# Nanobody mutations against a MaoC-like domain protein

The target was a MaoC-like domain-containing protein from Actinomycetes.

Target sequence: MTQAQTLAKGDILAEDTHLITRESLVRYAGAAGDFNSIHYSDQAAKDAGLPGVLAHGMLTGALALQTVIDWLGGDSTRIRSYETRFTRPVVVDASAGAKVVVTAKVGKVEDDSIRVDLVVKCDDTTVLGKTQATVAR

Starting nanobody (numbered sequentially, not by an antibody scheme): QLQLVESGGGLVQAGGSLRLSCTASGSVWFMGWFRQGPGKEREFVASIFSDGDEKYYADSVKGRFTISRDNAKNTLYLQMNSLKSEDTAVYYCAALGFDQDFRDVYHWGKGTRVTVSS

Computed backbone of the complex, before any changes:
């Protein structure tokens, strides 16, 4: 328990950049069974009134959580809960993709858990709100 | 279950104005208006991000229609000015959300009728 007292609210645990590409979306579509054409067709996105081809909402949420899992050395069994609020779609450019920057920091330290707060941005704009993971100590 | 309820449709003379409303039963991150005129396919009208910062309009309505939202009321608005007969349509509220398998889909309201008389 002596090392458990070294973490304090506001400590930065990790910062990752996740590159989402059009290929990433094809791979995710197959894995998740979400083949909505707004994820791969520029014309479909335009017809739907979207700013461009979108990353799947659940992919963006999963990438944010991946930053926490990586910080835990891959031990996803320590994740007790995860919550997020989708606030803005991630537009994935055909050539440049989209860079999603995730900053993980300590939000609250408790006896048996840590709340990890996640700041998730694309193009310097928040795309997930109230994003938090509770991690077993 | 996300539910979208439109209101504000009606009969109006050309050159007149109407304000459409749509109340969402849950949290949504991207909303918009679509319309379907007689014998036509459904077409995009306007959309807005949940934070209100970015708004998009079809060319046919730019300068005449204004989309907005009130996040406290979870309500989307469409102010329609300088109405023309070609704006006659059923107007649908739509929101991007998830289905039961967590796929990104548009959810649709039942629509509200707008008739513009000459």
């Amino acid at each position: 328990m002596t090392q458990a007292q070294t973490l304090a609210k506001g400590d930065i645990l990790a910062e990752d950049t996740h590159l989402i590409t059009r290929e990433s979306l094809v791979r995710y579509a197959g894995a998740a069974g979400d083949f909505n054409s707004i994820h791969y067709s520029d014309q479909a996105a335009k017809d739907a009134g979207l700013p461009g081809v979108l990353a799947h909402g659940m992919l963006t949420g999963a990438l944010a959580l991946q930053t926490v899992i990586d910080w835990l050395g891959g031990d996803s069994t320590r994740i007790r809960s995860y919550e997020t609020r989708f606030t803005r779609p991630v537009v994935v450019d055909a050539s440049a993709g989209a860079k999603v920057v995730v900053t993980a920091k300590v939000g609250k330290v408790e006896d048996d858990s840590i709340r990890v707060d996640l700041v998730v941005k694309c193009d310097d704009t928040t795309v997930l709100g109230k994003t938090q993971a509770t991690v077993a100590r | 279950q996300l539910q979208l309820v439109e209101s504000g449709g009606g009969l109006v003379q050309a050159g007149g104005s109407l304000r459409l409303s749509c109340t969402a039963s849950g949290s949504v991150w991207f909303m918009g208006w679509f319309r379907q005129g007689p014998g036509k396919e459904r077409e995009f009208v306007a959309s807005i991000f949940s934070d209100g910062d970015e708004k998009y309009y079809a060319d046919s309505v730019k300068g005449r229609f204004t989309i907005s939202r009130d996040n406290a009321k979870n309500t989307l608005y469409l102010q329609m000015n300088s109405l023309k007969s070609e704006d006659t349509a059923v107007y649908y509220c739509a929101a991007l959300g998830f289905d039961q398998d967590f796929r990104d889909v548009y959810h649709w309201g039942k629509g509200t009728r707008v008739t513009v008389s000459s």

All structures and binding outcomes here are computational predictions, and none has been measured.

## Contacts with the target's loops

The first candidate put leucine in place of both Phe30 and Ser47. Phe30 had rested on the target's Leu50, and Ser47 had hydrogen bonded to the backbone of target Gly49. It ranked far lower than the starting design, which remained the current lead. No reliable pose emerged, but leucine's side chain cannot make serine's hydrogen bond, and its bulk may have crowded the loop.

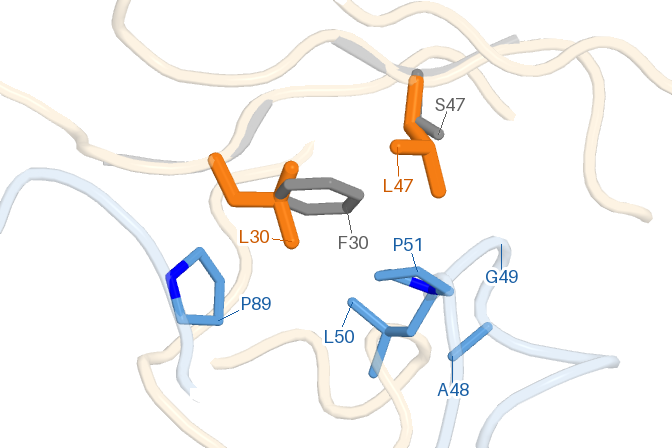
Leucine in place of Phe30 and Ser47, overlaid on the earlier pose near target Gly49 and Leu50, with old side chains gray, new ones orange and target residues blue. These views use one predicted model apiece and draw its polar contacts as dashes; the discussion ignores those that don't recur across predictions.

Next came tyrosine in place of Arg103, which had lain against target Gly33 and Asp34, and leucine in place of Tyr106, which had touched target Ala48 and hydrogen bonded to its backbone. The predicted effect was strongly negative. The pose was too uncertain to interpret, although losing a positive charge near an aspartate and losing a hydrogen bond donor were both plausible costs.

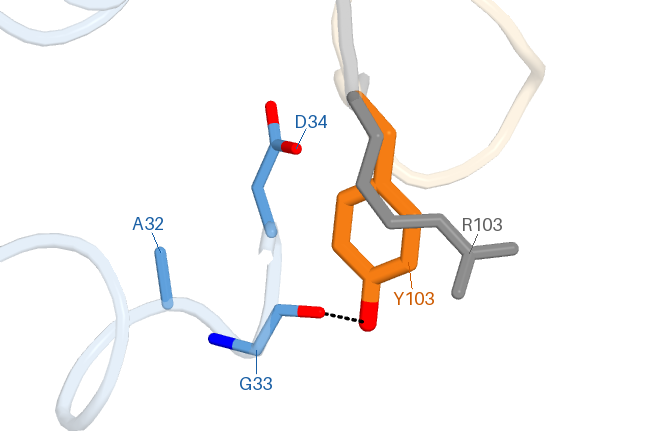
Tyrosine in place of Arg103, beside target Ala32, Gly33 and Asp34.

Another candidate combined tryptophan in place of Phe49, glycine in place of Asp101 and glutamine in place of Tyr106. Phe49 had covered target Pro51, Arg88 and Pro89, Asp101 had no lasting contact, and Tyr106 had held target Ala48. This combination ranked lower. Trp49 met target Leu50, Pro51 and Pro89, and the binder's Asp53 gained a salt bridge to target Arg88, but Gln106 only grazed Ala48. That looser contact may have outweighed the gains.

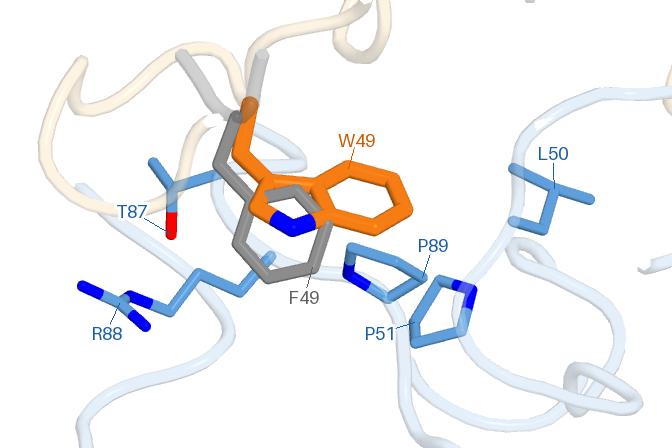
Tryptophan in place of Phe49, among target Leu50, Pro51, Arg88 and Pro89.

Leucine in place of Trp29 was paired with asparagine in place of Arg103. Trp29 had spanned the target from Phe86 to Pro89, while Arg103 had met target Gly33 and Asp34. The pair was predicted to impair binding severely, and no trustworthy pose was found. Both replacements were smaller and probably covered less surface, but their effects could not be separated.

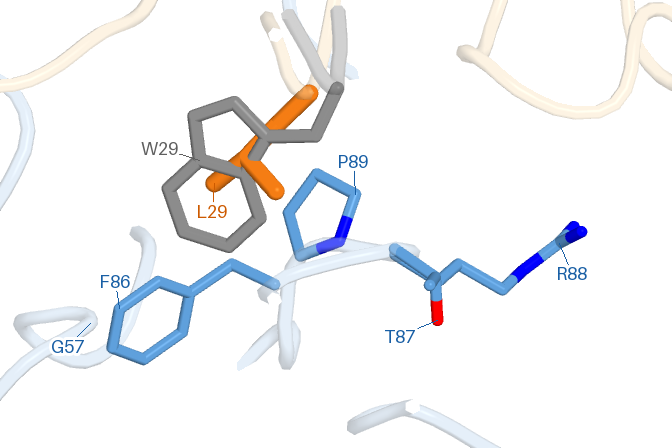
Leucine in place of Trp29, along the target loop from Phe86 to Pro89.

Tryptophan in place of Phe49, over target Pro51, Arg88 and Pro89, was then tried with phenylalanine in place of Asp104. The aspartate had hydrogen bonded to target His39 and Gly57, and through its backbone to Asp34 and Asn36, but its charge sat close to that of target Asp34. This candidate ranked higher and became the current lead.

Trp49 kept the old ring's partners, and Phe104 settled against target Ile38, His39, Leu54 and Pro89. The binder's Phe102 reached target Phe86 as Trp29 left it, Arg103 gained a hydrogen bond to the backbone of target Gly33, and Ser50 lost its bond to target Thr87. Trading charge repulsion for nonpolar packing probably helped, though neither mutation was tested alone.

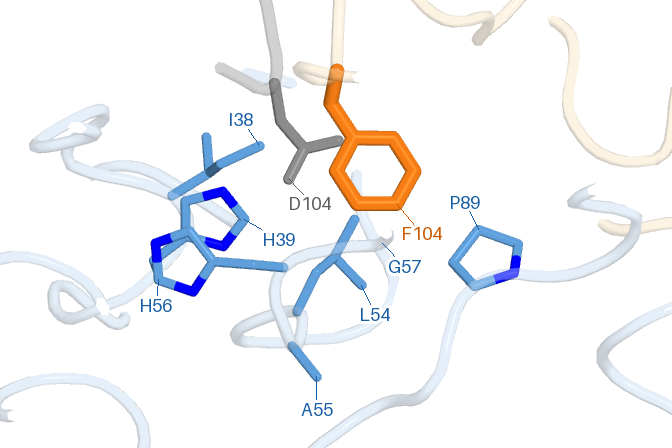
Phenylalanine in place of Asp104, with target Ile38, His39, Leu54 and Pro89.

## Around the target's Arg88, Leu50 and Met58

Aspartate went in place of Ser50, now without a regular partner, and alanine in place of Asp101, which had brushed target Met58. The ranking hardly moved, so the current lead stayed. Neither new side chain engaged the target, which likely explained the indifference, although the binder's Trp29 picked up a hydrogen bond to the backbone of target Thr87.

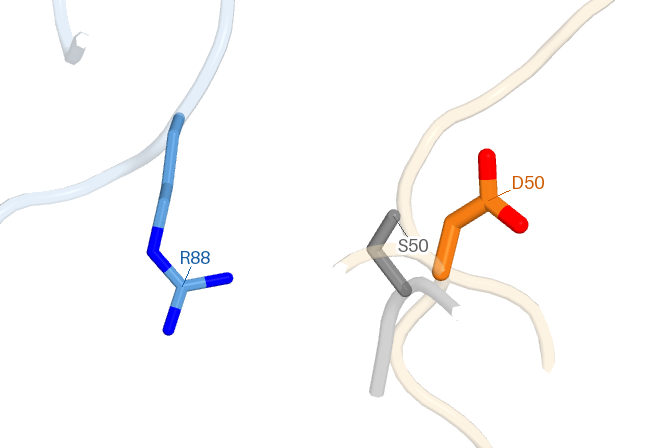
Aspartate in place of Ser50, shown with target Arg88.

The next candidate had methionine in place of Phe30, which had lain along target Gly49, Leu50 and Pro51, and glycine in place of Phe102, which had contacted target Met58 and Phe86. The predicted effect was neutral, and the current lead was retained. Met30 touched only target Leu50, and Gly102 skimmed target Gly57, Met58 and Phe86. New contacts may have offset the lost packing: the binder's Phe44 met target Asp47, and its Asp59 formed a salt bridge with target Lys46.

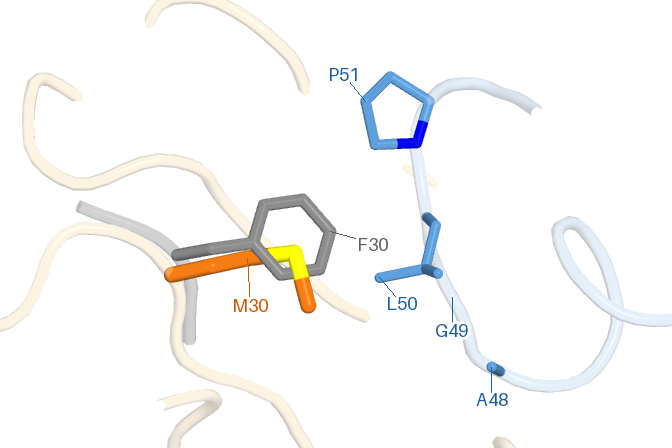
Methionine in place of Phe30, beside the target stretch from Ala48 to Pro51.

The same two mutations, methionine in place of Phe30 and glycine in place of Phe102, were then joined by tyrosine in place of Leu96, which had scarcely reached target Leu50 and Leu54. The trio was predicted to stabilize the complex and became the current lead.

Tyr96 hydrogen bonded to the backbone of target Ala48 and leaned on Gly49 and Leu50. Met30 sat on target Pro51, and Gly102 made a backbone-to-backbone hydrogen bond with target Gly57. The binder's Trp29 and Phe44 gained packing, while Arg103 lost its bond to target Gly33 and Phe104 left target His39 and Leu54. Only Tyr96 distinguished this candidate from the previous one, so it earned the credit in this background, probably because it was long enough to reach the loop and carried a hydroxyl for the backbone.

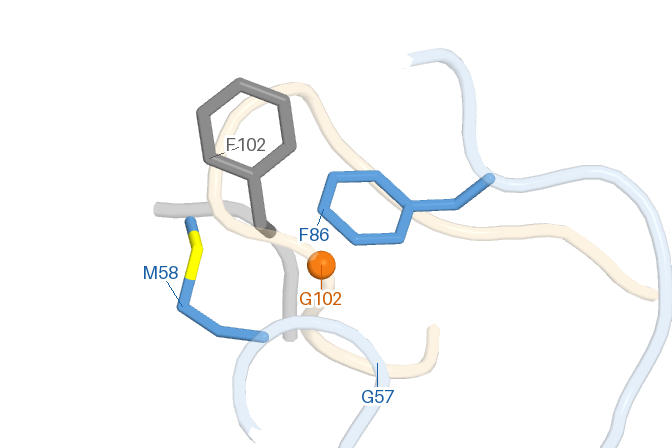
Glycine in place of Phe102, near target Gly57, Met58 and Phe86.

## CDR3 beside the target's Ala48 and Phe86

Asparagine in place of Gly97, which had no persistent contact, came with glutamine in place of Tyr106, which had hydrogen bonded to the backbone of target Ala48. The predicted effect was positive, and both mutations entered the current lead. Gln106 preserved that bond, Asn97 lightly touched target Phe86, and the binder's Phe44 withdrew from target Asp47 and Ala48. These contacts did not clearly explain the gain. Gln106 had missed the bond in an earlier candidate, so its fit seemed to depend on its neighbors.

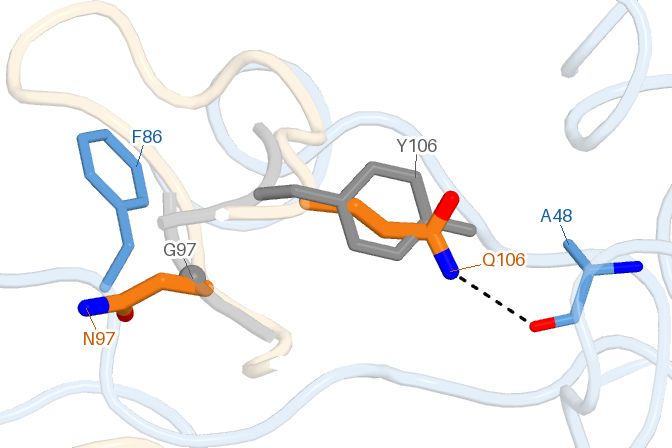
Glutamine in place of Tyr106 and asparagine in place of Gly97, with target Ala48 and Phe86.

Aspartate in place of Glu54, serine in place of Gln100 and glycine in place of Asp101 followed together. Glu54 had no stable partner by then, Gln100 had grazed target Phe86, and Asp101 had grazed target Met58 and Phe86. The candidate ranked about level with the current lead and was not kept. The replacements were just as detached, suggesting that these positions contributed little.

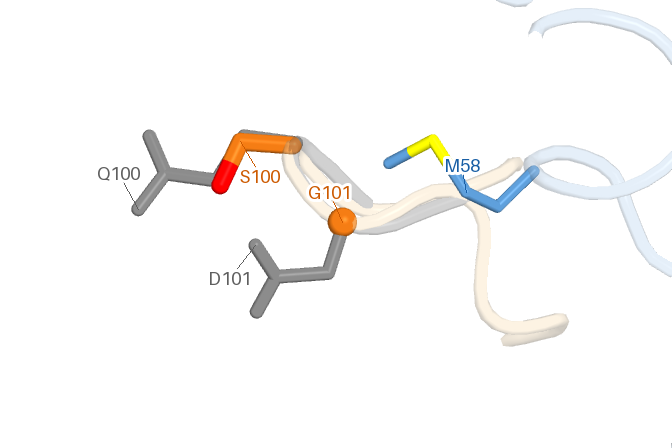
Glycine in place of Asp101 and serine in place of Gln100, near target Met58.

Tyrosine was tried in place of Phe98, whose ring had nestled against target Gly57, Phe86 and Pro89, along with glycine in place of the peripheral Asp101. Predicted binding was essentially unchanged, and neither was adopted. Tyr98 retained the packing and added a hydrogen bond to the backbone of target Ala55. That bond may only have repaid the cost of stripping water from the hydroxyl.

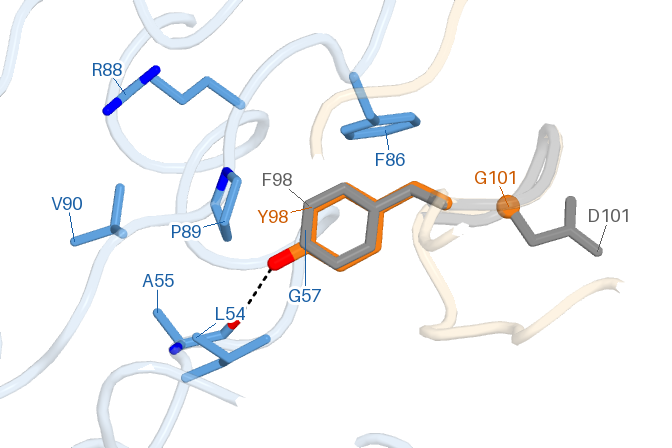
Tyrosine in place of Phe98 and glycine in place of Asp101, with target Ala55, Gly57, Phe86 and Pro89.

Serine in place of Gln100 and glycine in place of Asp101, both at the fringe of target Phe86, were also tested as a pair. They made no appreciable difference to the ranking, and the current lead stood. Their contacts remained faint, as expected at the rim of an interface.

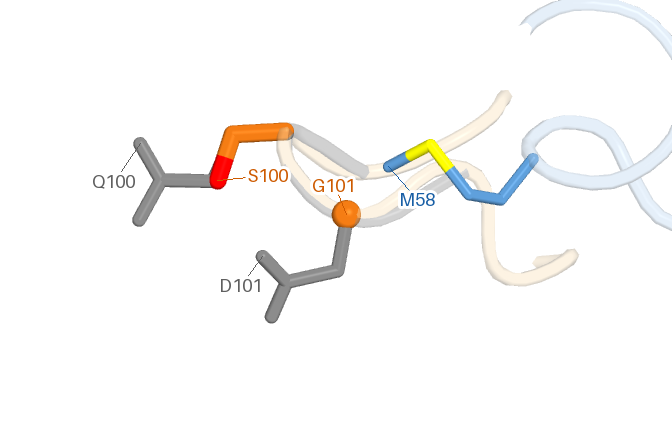
Serine in place of Gln100 and glycine in place of Asp101, shown with target Met58.

## The target loop from Gly49 to Pro51

One candidate carried glutamine in place of Trp29, leucine in place of Tyr96 and leucine in place of Gly102. Trp29 had bridged target Leu50 and the stretch from Thr87 to Pro89, Tyr96 had engaged target Ala48 and Leu50, and Gly102 had bonded to target Gly57. The set was predicted to destabilize the complex greatly.

Gln29 hydrogen bonded to the backbone of target Phe86 but lacked the indole's broad packing. Leu96 and Leu102 touched target Leu50 and Met58, respectively, without the former hydrogen bonds. The binder's Phe104 regained target His39, but Met30 left target Pro51, Phe98 left target Pro89, and Arg103 lost a salt bridge to target Asp34. The damage probably reflected several anchors loosening at once.

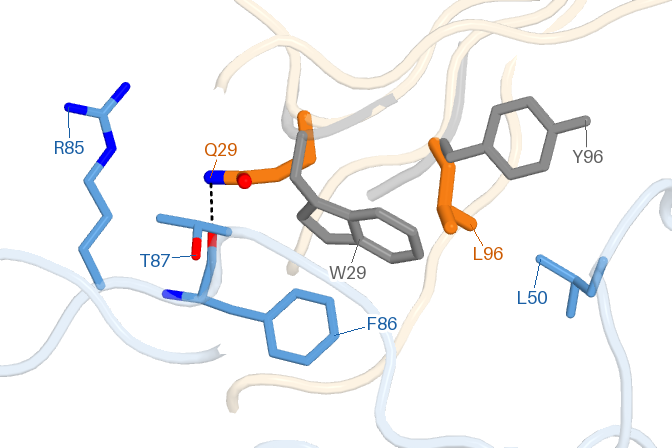
Glutamine in place of Trp29 and leucine in place of Tyr96, with the old binder overlaid on the new pose near target Leu50, Phe86 and Thr87.

Glutamine in place of Ser47, the hydrogen bond partner of target Gly49, was combined with leucine in place of Asp101, which had skimmed target Met58 and Phe86. The result ranked lower. Leu101 stayed peripheral, while Gln47 lost the bond and only brushed target Gly49 and Leu50. The binder's Met30, Phe44 and Tyr56 also lost contacts with that loop, although Glu54 gained a salt bridge to target Arg88 and Phe104 reached target Leu54. The longer glutamine may have pushed the loop away, which would also fit the earlier result with leucine there.

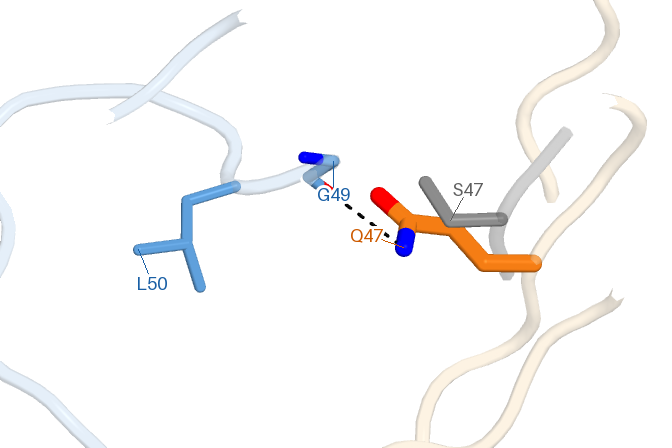
Glutamine in place of Ser47, beside target Gly49 and Leu50.

## Between the target's Gly57 and Pro89

Tyrosine in place of Phe98, against target Gly57, Phe86 and Pro89, returned with aspartate in place of Gln100 and glycine in place of Asp101, both marginal contacts of target Phe86. The predicted effect was negligible, leaving the current lead in place. Tyr98 again bonded to target Ala55, and the other two apparently stayed too far out for the shifted charge to matter.

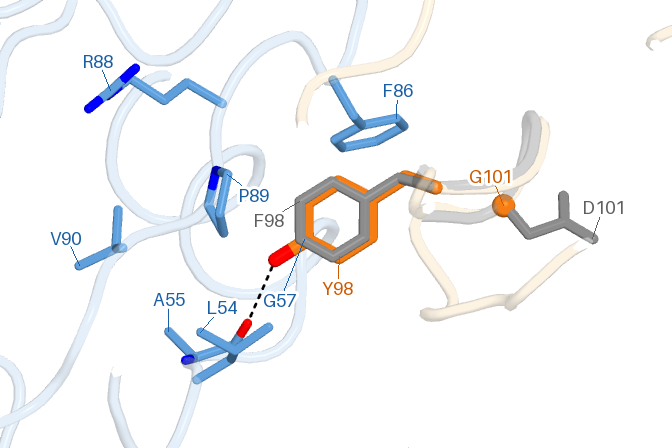
Tyrosine in place of Phe98 and glycine in place of Asp101, near target Ala55, Phe86 and Pro89.

A related candidate had only tyrosine in place of the closely packed Phe98 and aspartate in place of Gln100, at the edge of target Phe86. It ranked alongside the current lead and was not carried forward. Both residues made the same contacts as in the preceding candidate, again suggesting that the extra hydrogen bond brought no net benefit.

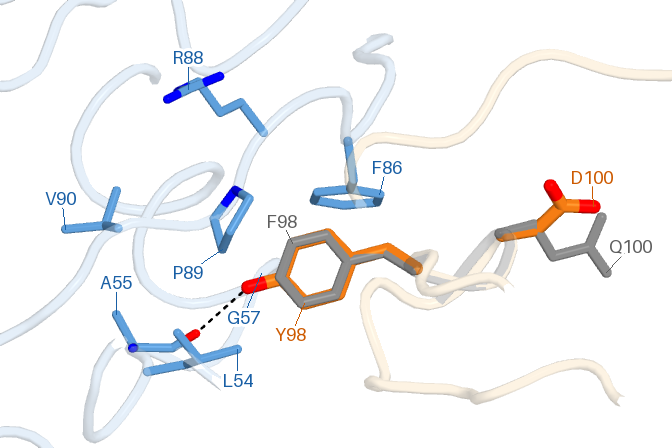
Tyrosine in place of Phe98 and aspartate in place of Gln100, with target Ala55, Gly57 and Phe86.

Methionine then went in place of Phe98, and tyrosine in place of Phe104. The first ring had contacted target Gly57, Phe86 and Pro89, and the second target Ile38 and Leu50. Together the mutations were predicted to impair binding sharply. Met98 no longer reached target Pro89, whereas Tyr104 kept its partners. The binder's Trp29 also lost target Arg88, and Gln106 lost its bond to target Ala48. A flexible chain may have replaced the flat ring poorly, or the new hydroxyl may have been costly in a nonpolar patch.

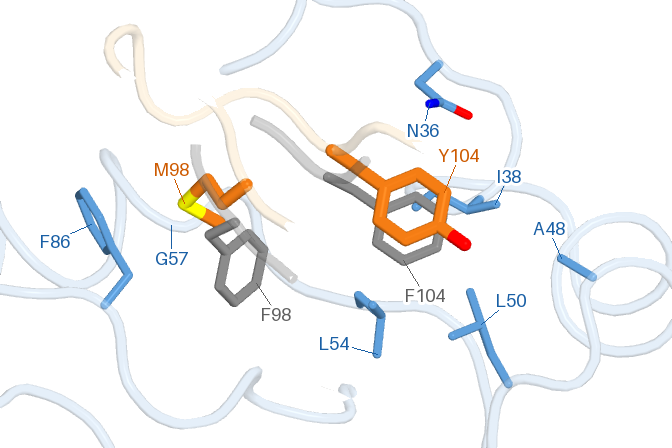
Methionine in place of Phe98 and tyrosine in place of Phe104, among target Ile38, Leu50, Gly57 and Phe86.

Alanine in place of Met30, which had rested on target Pro51, was tested with tyrosine in place of Phe98 and glutamate in place of Gln100, respectively close and glancing contacts of target Phe86. The predicted effect was negative. Tyr98 behaved as before and Glu100 stayed peripheral, but Ala30 made no consistent contact. Trp49 shifted from target Arg88 to Leu50, Trp29 lost that leucine, and the binder's Asp51 lost its salt bridge to Arg88. Since tyrosine had been tolerated, even with an acid at position 100, shortening Met30 was the likeliest cause, though it was not isolated.

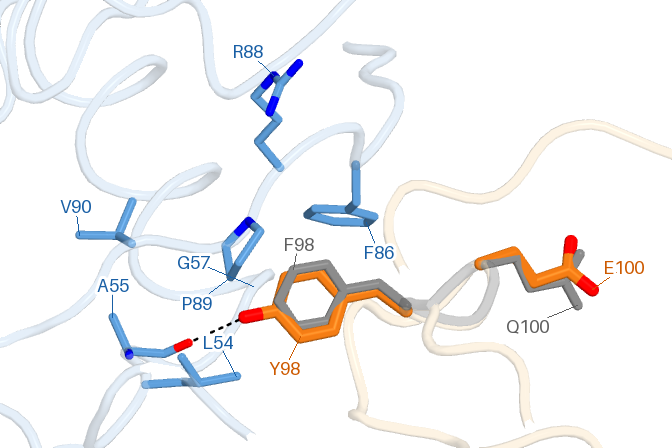
Tyrosine in place of Phe98 and glutamate in place of Gln100, near target Ala55, Phe86 and Arg88.

## The whole interface

The best design was the lead that acquired Asn97 and Gln106, on top of Met30, Trp49, Tyr96, Gly102 and Phe104. It ranked far higher than the start, and its interface was predicted with confidence.

Final nanobody: QLQLVESGGGLVQAGGSLRLSCTASGSVWMMGWFRQGPGKEREFVASIWSDGDEKYYADSVKGRFTISRDNAKNTLYLQMNSLKSEDTAVYYCAAYNFDQDGRFVQHWGKGTRVTVSS

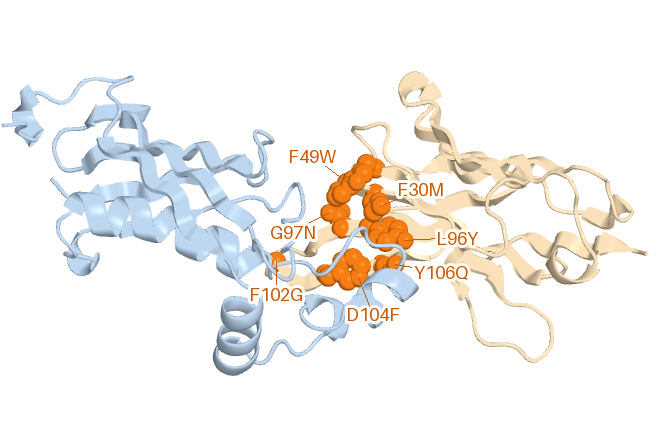
The final complex, with the target pale blue, the binder pale orange and the mutated side chains as orange spheres.

The predictions favored aromatic side chains over the target's nonpolar loop surfaces: the binder's Trp29 and Trp49 across target Arg88 and Pro89, phenylalanine or tyrosine at binder position 98 against target Gly57 and Phe86, and Phe104 on target Ile38 and Leu50. The binder's Met30 and Tyr56 helped cover target Pro51.

The favored hydrogen bonds went to the target's backbone, from a small Ser47 to target Gly49, from Tyr96 and Gln106 to target Ala48, and from the backbone of Gly102 to target Gly57. Complementary charges completed the modelled interface, with the binder's Asp51 facing target Arg88 and its Arg103 facing target Asp34. Binder positions 50, 54, 100 and 101 tolerated change.

With the caveat that these mutations came in groups, the predictions argued against enlarging Ser47, cutting position 30 down to alanine, removing the rings at 29, 96 or 98, replacing Arg103, or putting an acid or a hydroxyl at binder position 104.